A methionine on a helix is the landmark of this site, which also holds two other methionines, several aromatic side chains and a scattering of charges. The target is a rhodanese domain-containing protein from Butyrivibrio, possibly just one domain of it, and the binder is a 66-residue minibinder.

Target sequence: MLRFELINSKEMDKYVGNKHAMIIDVRDKTEFNEMHITDAVNIPIEKLEAMYDKMPKDFIYVLYCNGGGTGILAAKELFDRGHITRALLGGINAYDGNYIESE

Starting binder sequence: PNYEGLTDAERVRLIAIYFLAAVVSVYREAAKTSPEDAEDLMDLIEFTMERQDLDEEALEEAFRLA

All structures here are computed, and each effect comes from comparing predicted interfaces, with nothing measured. Every variant carries one mutation in the binder and is compared with the parent, the best design so far. The starting binder meets the target mainly through two helices.

Problem: Is predicted binding impaired by V12I?

Solution: Yes, it is impaired. On the binder's first helix, valine and isoleucine both rest against the target's K19 and H20. The extra carbon finds no new partner, and binder Q52 loses its hydrogen bond to the backbone of target K19. The larger side chain may nudge this edge out of position.

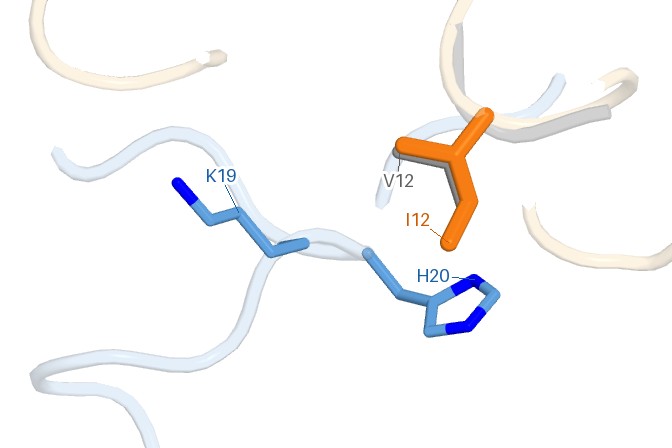
V12I beside target K19 and H20, with the old side chain in gray, the new one in orange and target residues in blue. Only one of the repeated predictions is pictured each time, with dashes for its possible hydrogen bonds; some don't hold up in repeat predictions, and the text doesn't count them.

Problem: How would D8E change the interaction with the target?

Solution: It is predicted to weaken it. Glutamate keeps this first-helix position's hydrogen bond to target H20 and adds packing against it. However, binder R51 and Q52 lose their hydrogen bonds to target K19, and binder L44 leaves target V41. Fitting the longer acid may cost more elsewhere than it gains locally.

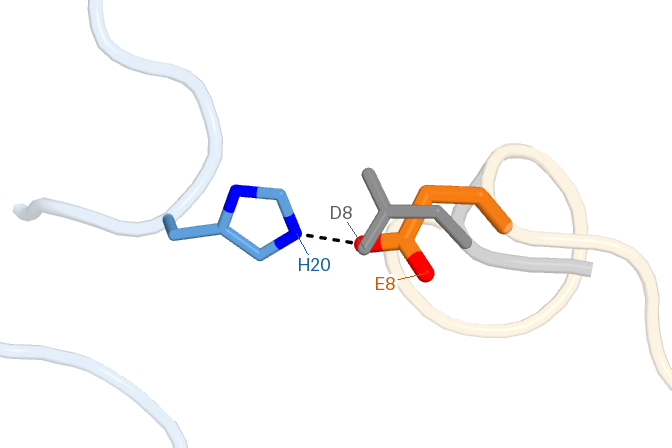
D8E beside target H20.

Problem: True or false: compared with the parent, I15T changes predicted binding very little?

Solution: False; predicted binding improves. Like isoleucine, threonine reaches from the first helix to the target's loop residues P56, D58 and F59. Binder R11 gains a salt bridge to target D58 and binder F19 reaches target I43, although some contacts go, including binder Y3's hydrogen bond to target D58. A smaller, partly polar side chain plausibly suits a spot bordered by an acid. I15T is carried forward in the new parent.

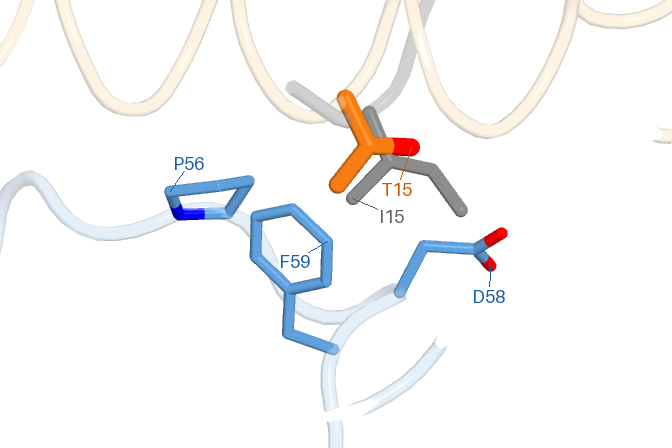
I15T with target P56, D58 and F59.

Problem: Is F19L worth making?

Solution: Probably not; binding is predicted to fall sharply. Binder F19 projects from the first helix into a hydrophobic patch formed by target M22, I43, M51, P56 and Y61. With leucine, the binder cannot be placed reliably. Leucine is also nonpolar, but probably lacks the reach and broad face needed to fill the patch.

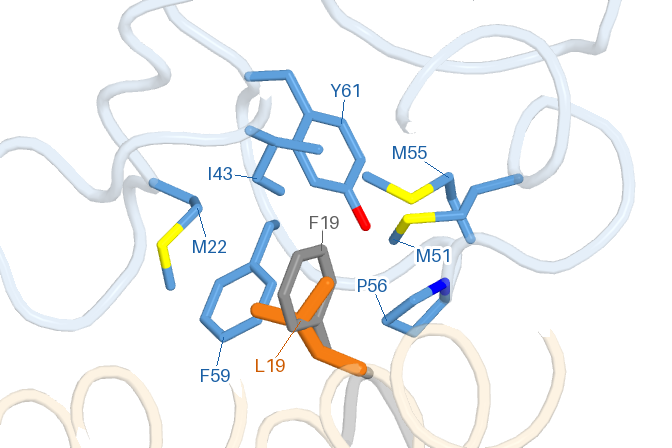
F19L among target M22, I43, M51, M55, P56, F59 and Y61.

Problem: How does the R51V variant bind compared with the parent?

Solution: It is predicted to bind far more weakly. In this parent, R51 on the binder's second helix hydrogen-bonds to target H36, lies against target V41 and forms salt bridges with target E101 and E103. The variant has no dependable modelled position. Short and nonpolar, valine presumably cannot replace arginine's long reach to polar partners.

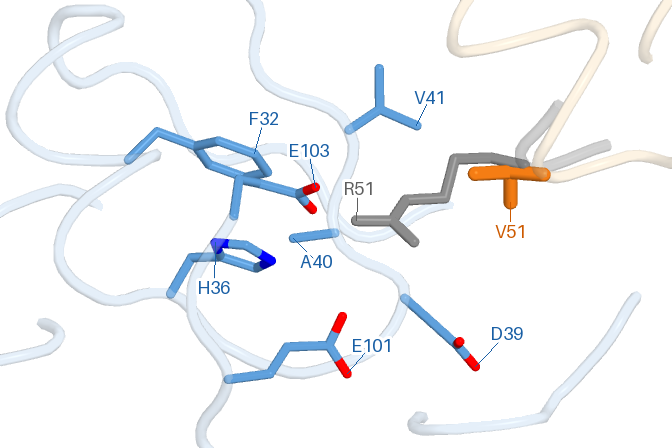
R51V laid onto the parent's pose, near target H36, V41, E101 and E103.

Problem: What is the binding outcome of Y3A?

Solution: A large predicted reduction. Y3, in the loop at the start of the binder, leans on target D58, whereas alanine keeps no consistent contact with the target. That modest loss hardly explains the size of the drop; the ring may also steady the binder's own structure.

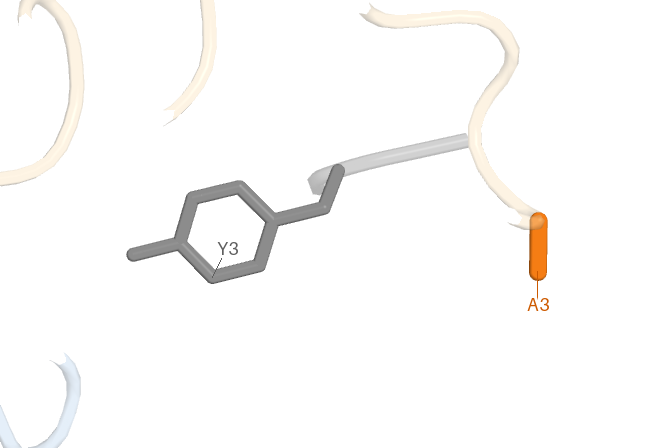
Y3A with the parent laid onto the variant's pose, where no target residue is near enough to be drawn.

Problem: Is predicted binding impaired by F19Q?

Solution: Yes, severely. The phenylalanine's packing against target M22, I43, M51, P56 and Y61 gives way to an uncertain placement of the whole binder. Glutamine, like leucine, lacks the ring, and burying its polar amide among these side chains is probably an added cost.

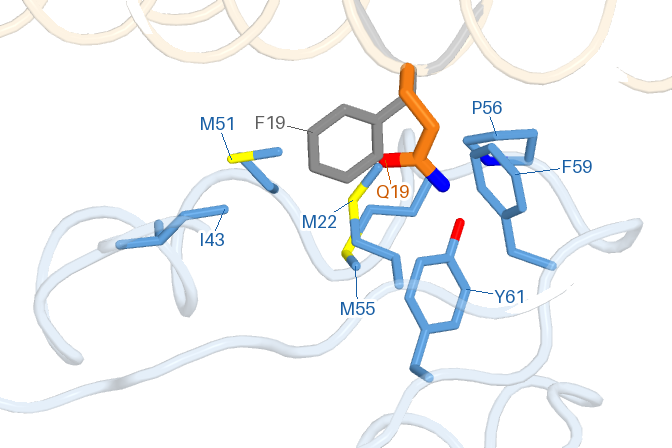
F19Q laid onto the parent's pose, among target M22, I43, M51, P56 and Y61.

Problem: How would L41A change the interaction with the target?

Solution: It likely would not change it, as predicted binding is about the same. Leucine on the binder's second helix lies against target K47, which alanine only grazes. Binder V26 also loses target A50, and binder R51 its salt bridge to target E101. These contacts appear dispensable, and the parent keeps leucine.

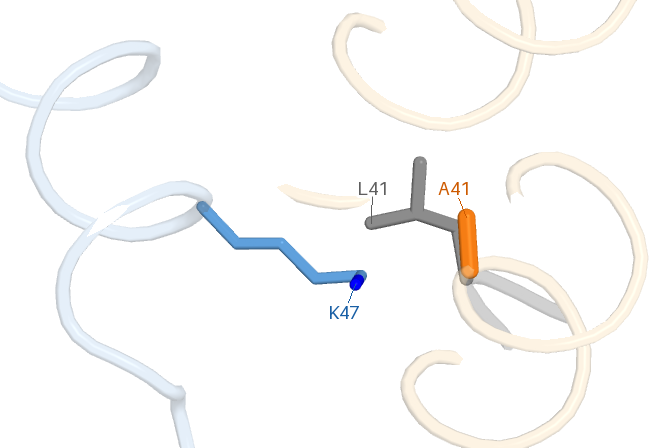
L41A beside target K47.

Problem: True or false: A22K leaves predicted binding much as it is in the parent?

Solution: False; predicted binding deteriorates greatly. A22 on the binder's first helix sits against target K54, and with lysine no convincing arrangement of the complex emerges. A likely reason is that it brings a positive charge close to that target lysine and the nonpolar patch next to it.

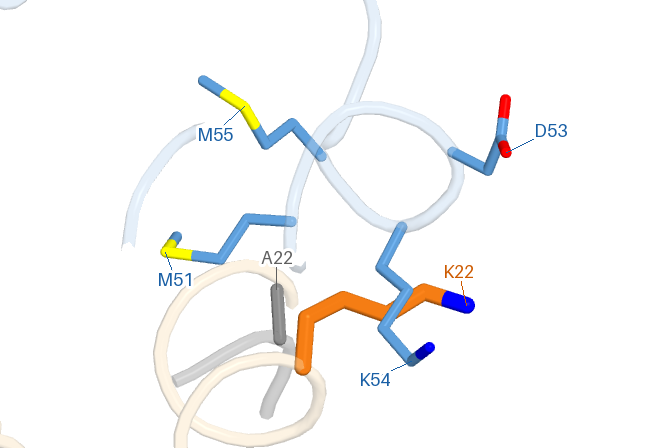
A22K laid onto the parent's pose, near target M51, D53, K54 and M55.

Problem: Is T15R worth making?

Solution: Probably not; predicted binding falls. Arginine retains threonine's packing on target P56, D58 and F59. It adds a salt bridge to target D58 and hydrogen bonds to target H20 and the backbone of target K19 and D58. Meanwhile, binder D8 loses its hydrogen bond to target H20, and binder V12 parts from target K19 and H20. The long side chain seems to displace its neighbours, so new bonds need not make a better interface.

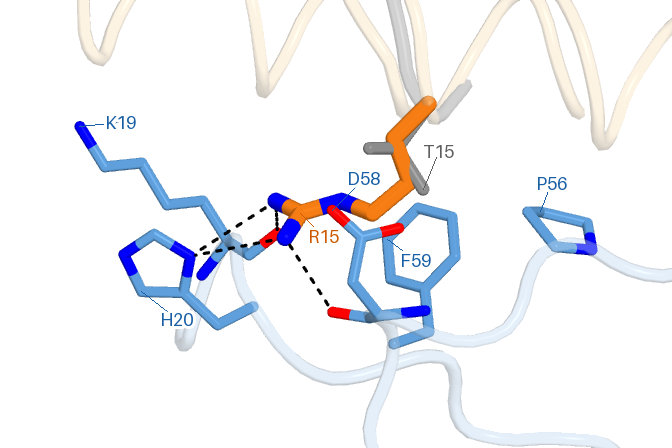
T15R with target K19, H20, P56, D58 and F59.

Problem: How does the F19Y variant bind compared with the parent?

Solution: It is predicted to bind much more weakly. Tyrosine still meets target M22, M51 and P56 and picks up F59, but loses I43 and Y61. Binder R51 also loses its salt bridge to target E103. The hydroxyl finds no hydrogen-bond partner on the target, suggesting that the patch favors a ring without a polar tip.

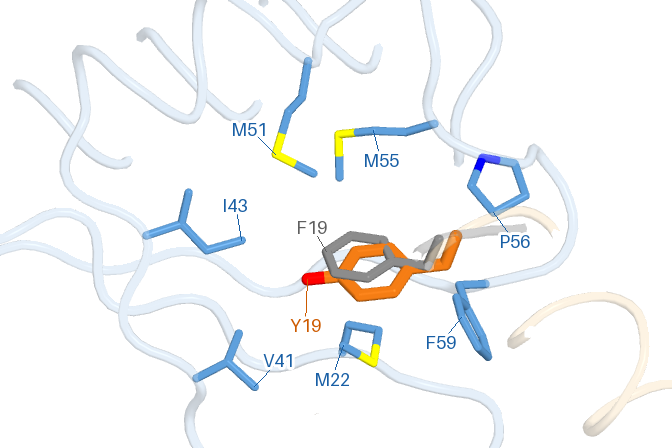
F19Y among target M22, I43, M51, P56 and F59.

Problem: What is the binding outcome of A22L?

Solution: No meaningful shift is predicted. Leucine extends alanine's contact with target K54 to target M51 and M55. In exchange, binder Y18, F19 and V23 lose their contacts with target P56, I43 and M51, respectively, while binder L44, R51 and Q52 make gains. The leucine apparently fits but only redistributes the contacts. Alanine stays in the parent.

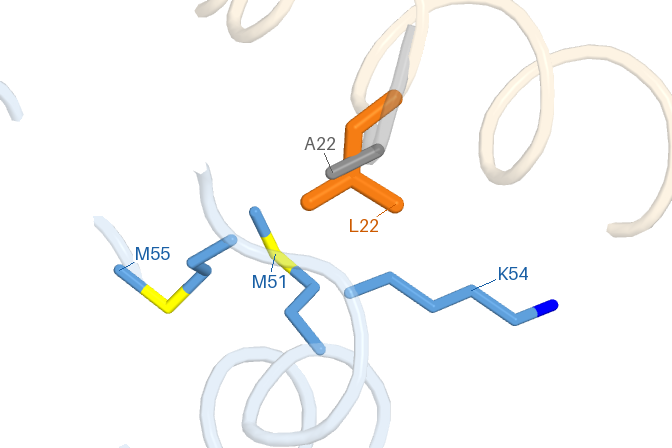
A22L with target M51, K54 and M55.

Problem: Is predicted binding impaired by L44G?

Solution: Not at all; it is enhanced. Leucine on the binder's second helix presses on target I43, while glycine only brushes target V41 and N42. Binder F19 now reaches target I24, binder A22 reaches target M51, and binder V26 reaches target K47, although binder R51 gives up its salt bridges to target E101 and E103. Glycine usually destabilizes helices, but removing bulk here may let the first helix settle closer. L44G joins I15T in the new parent.

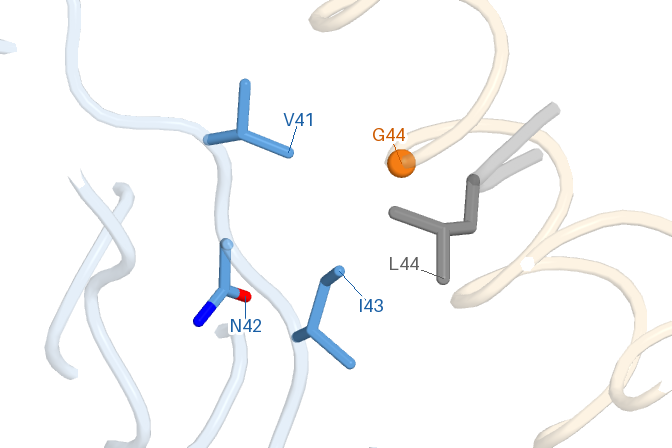
L44G beside target V41, N42 and I43.

Problem: How would A22Y change the interaction with the target?

Solution: It is predicted to weaken it greatly. Binder A22 now nestles against target M51 and K54, and tyrosine leaves the binder's placement unresolved. Since leucine was tolerated in the earlier parent, this position may accept moderate nonpolar bulk but not a large, rigid ring.

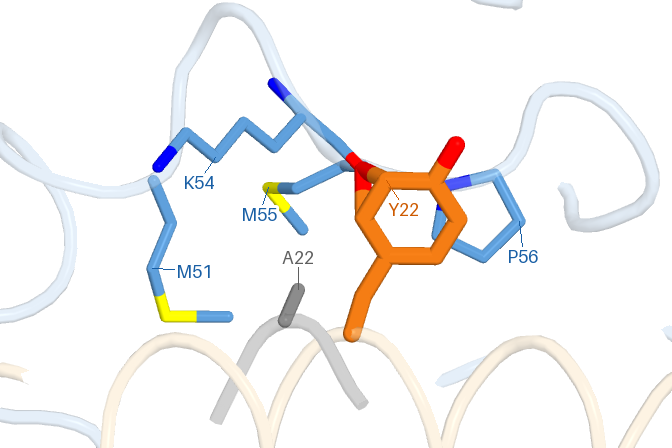
A22Y near target M51, K54, M55 and P56.

Problem: True or false: in the parent carrying L44G, F19L changes predicted binding very little?

Solution: False; predicted binding drops steeply. Binder F19 now touches target M22, I24, I43, M51, P56, F59 and Y61, and leucine again yields no trustworthy model of the complex. The same result in both parents suggests that the interface depends on this ring.

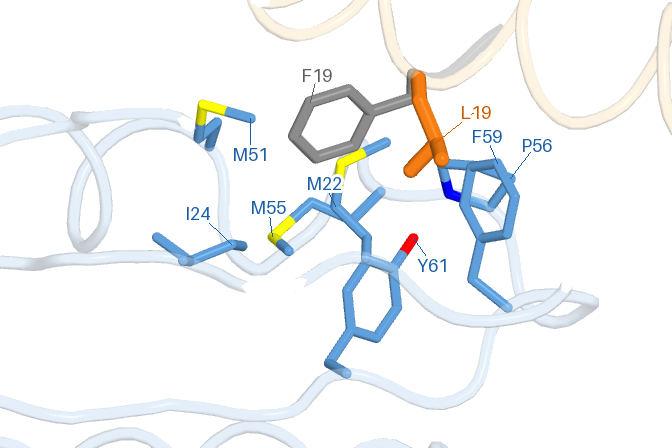
F19L laid onto the parent's pose, among target M22, I24, M51, P56, F59 and Y61.

Problem: Is L41F worth making?

Solution: Probably not; a large loss of binding is predicted. Binder L41 rests on target K47, but phenylalanine holds no lasting target contact, and binder A22 comes away from target M51. Alanine was tolerated here in the earlier parent, so the trouble is more likely the ring's bulk than the missing leucine contact.

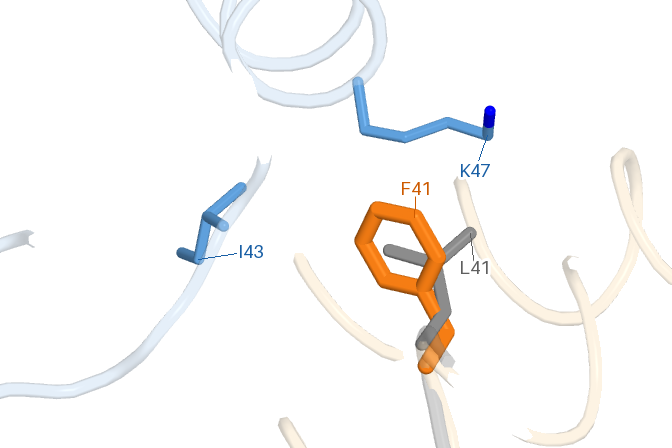
L41F near target I43 and K47.

Problem: How does the F47V variant bind compared with the parent?

Solution: It is predicted to bind about as the parent does. F47 on the binder's second helix covers target F32, V41, N42 and E103, of which valine keeps only V41. Binder R51 gains a salt bridge to target D39, while binder D40 loses one to target K29. Such exchanges may compensate, or the ring's wider coverage may count for little. The mutation is not kept.

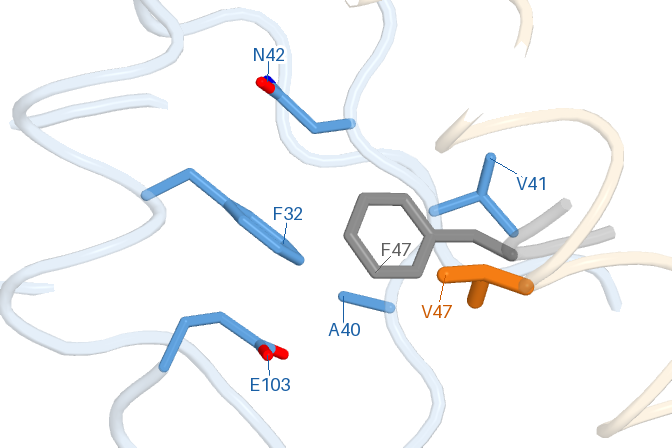
F47V with target F32, V41, N42 and E103.

Problem: What is the binding outcome of D43T?

Solution: No meaningful change is predicted. D43 on the binder's second helix forms a salt bridge with target K29, which threonine scarcely reaches. Binder D40 also pairs with that lysine in the parent, which may make D43 redundant. The parent is unchanged.

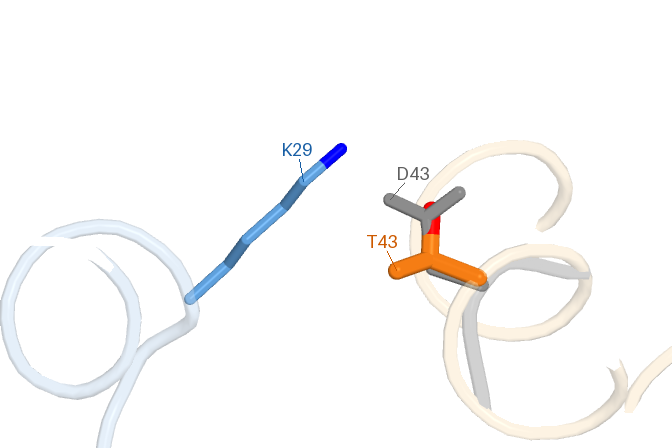
D43T beside target K29.

The best design overall carries I15T and L44G. Its modelled interface is confident, and its predicted binding is far better than that of the starting binder.

Final binder sequence: PNYEGLTDAERVRLTAIYFLAAVVSVYREAAKTSPEDAEDLMDGIEFTMERQDLDEEALEEAFRLA

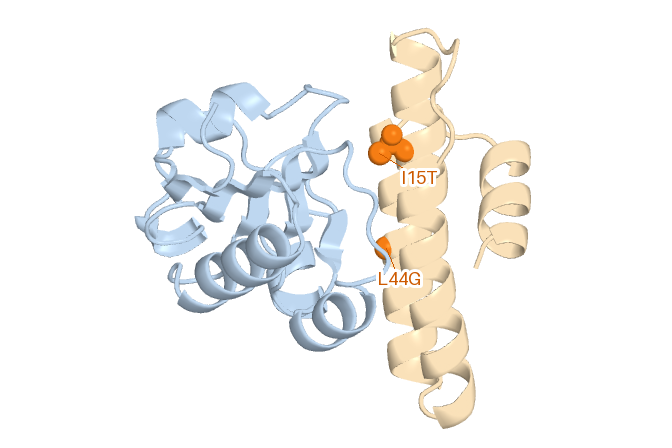
The final complex, with the target in pale blue, the binder in pale orange and orange spheres marking the changes I15T and L44G.

The predictions favor a binder anchored by phenylalanine at position 19, filling the target's hydrophobic patch of M22, I24, I43, M51, P56, F59 and Y61. Leucine, glutamine and tyrosine are all poor substitutes. Around that anchor, they favor compact side chains: threonine at binder position 15 against the target's P56, D58 and F59, and glycine at binder position 44, facing the target's strand from V41 to I43. Binder positions 22 and 41 tolerate alanine or leucine, but lysine or tyrosine at 22 and phenylalanine at 41 are best avoided.

At the edges, the predictions favor keeping binder Y3 by target D58, and binder R51, whose polar partners shift between designs. They also favor the short binder D8 by target H20 and V12 by target K19 and H20, and disfavor arginine at binder position 15. Binder F47 and D43 can each be replaced with little predicted effect. Across the site, added bulk brings no predicted gain, even when it makes new contacts.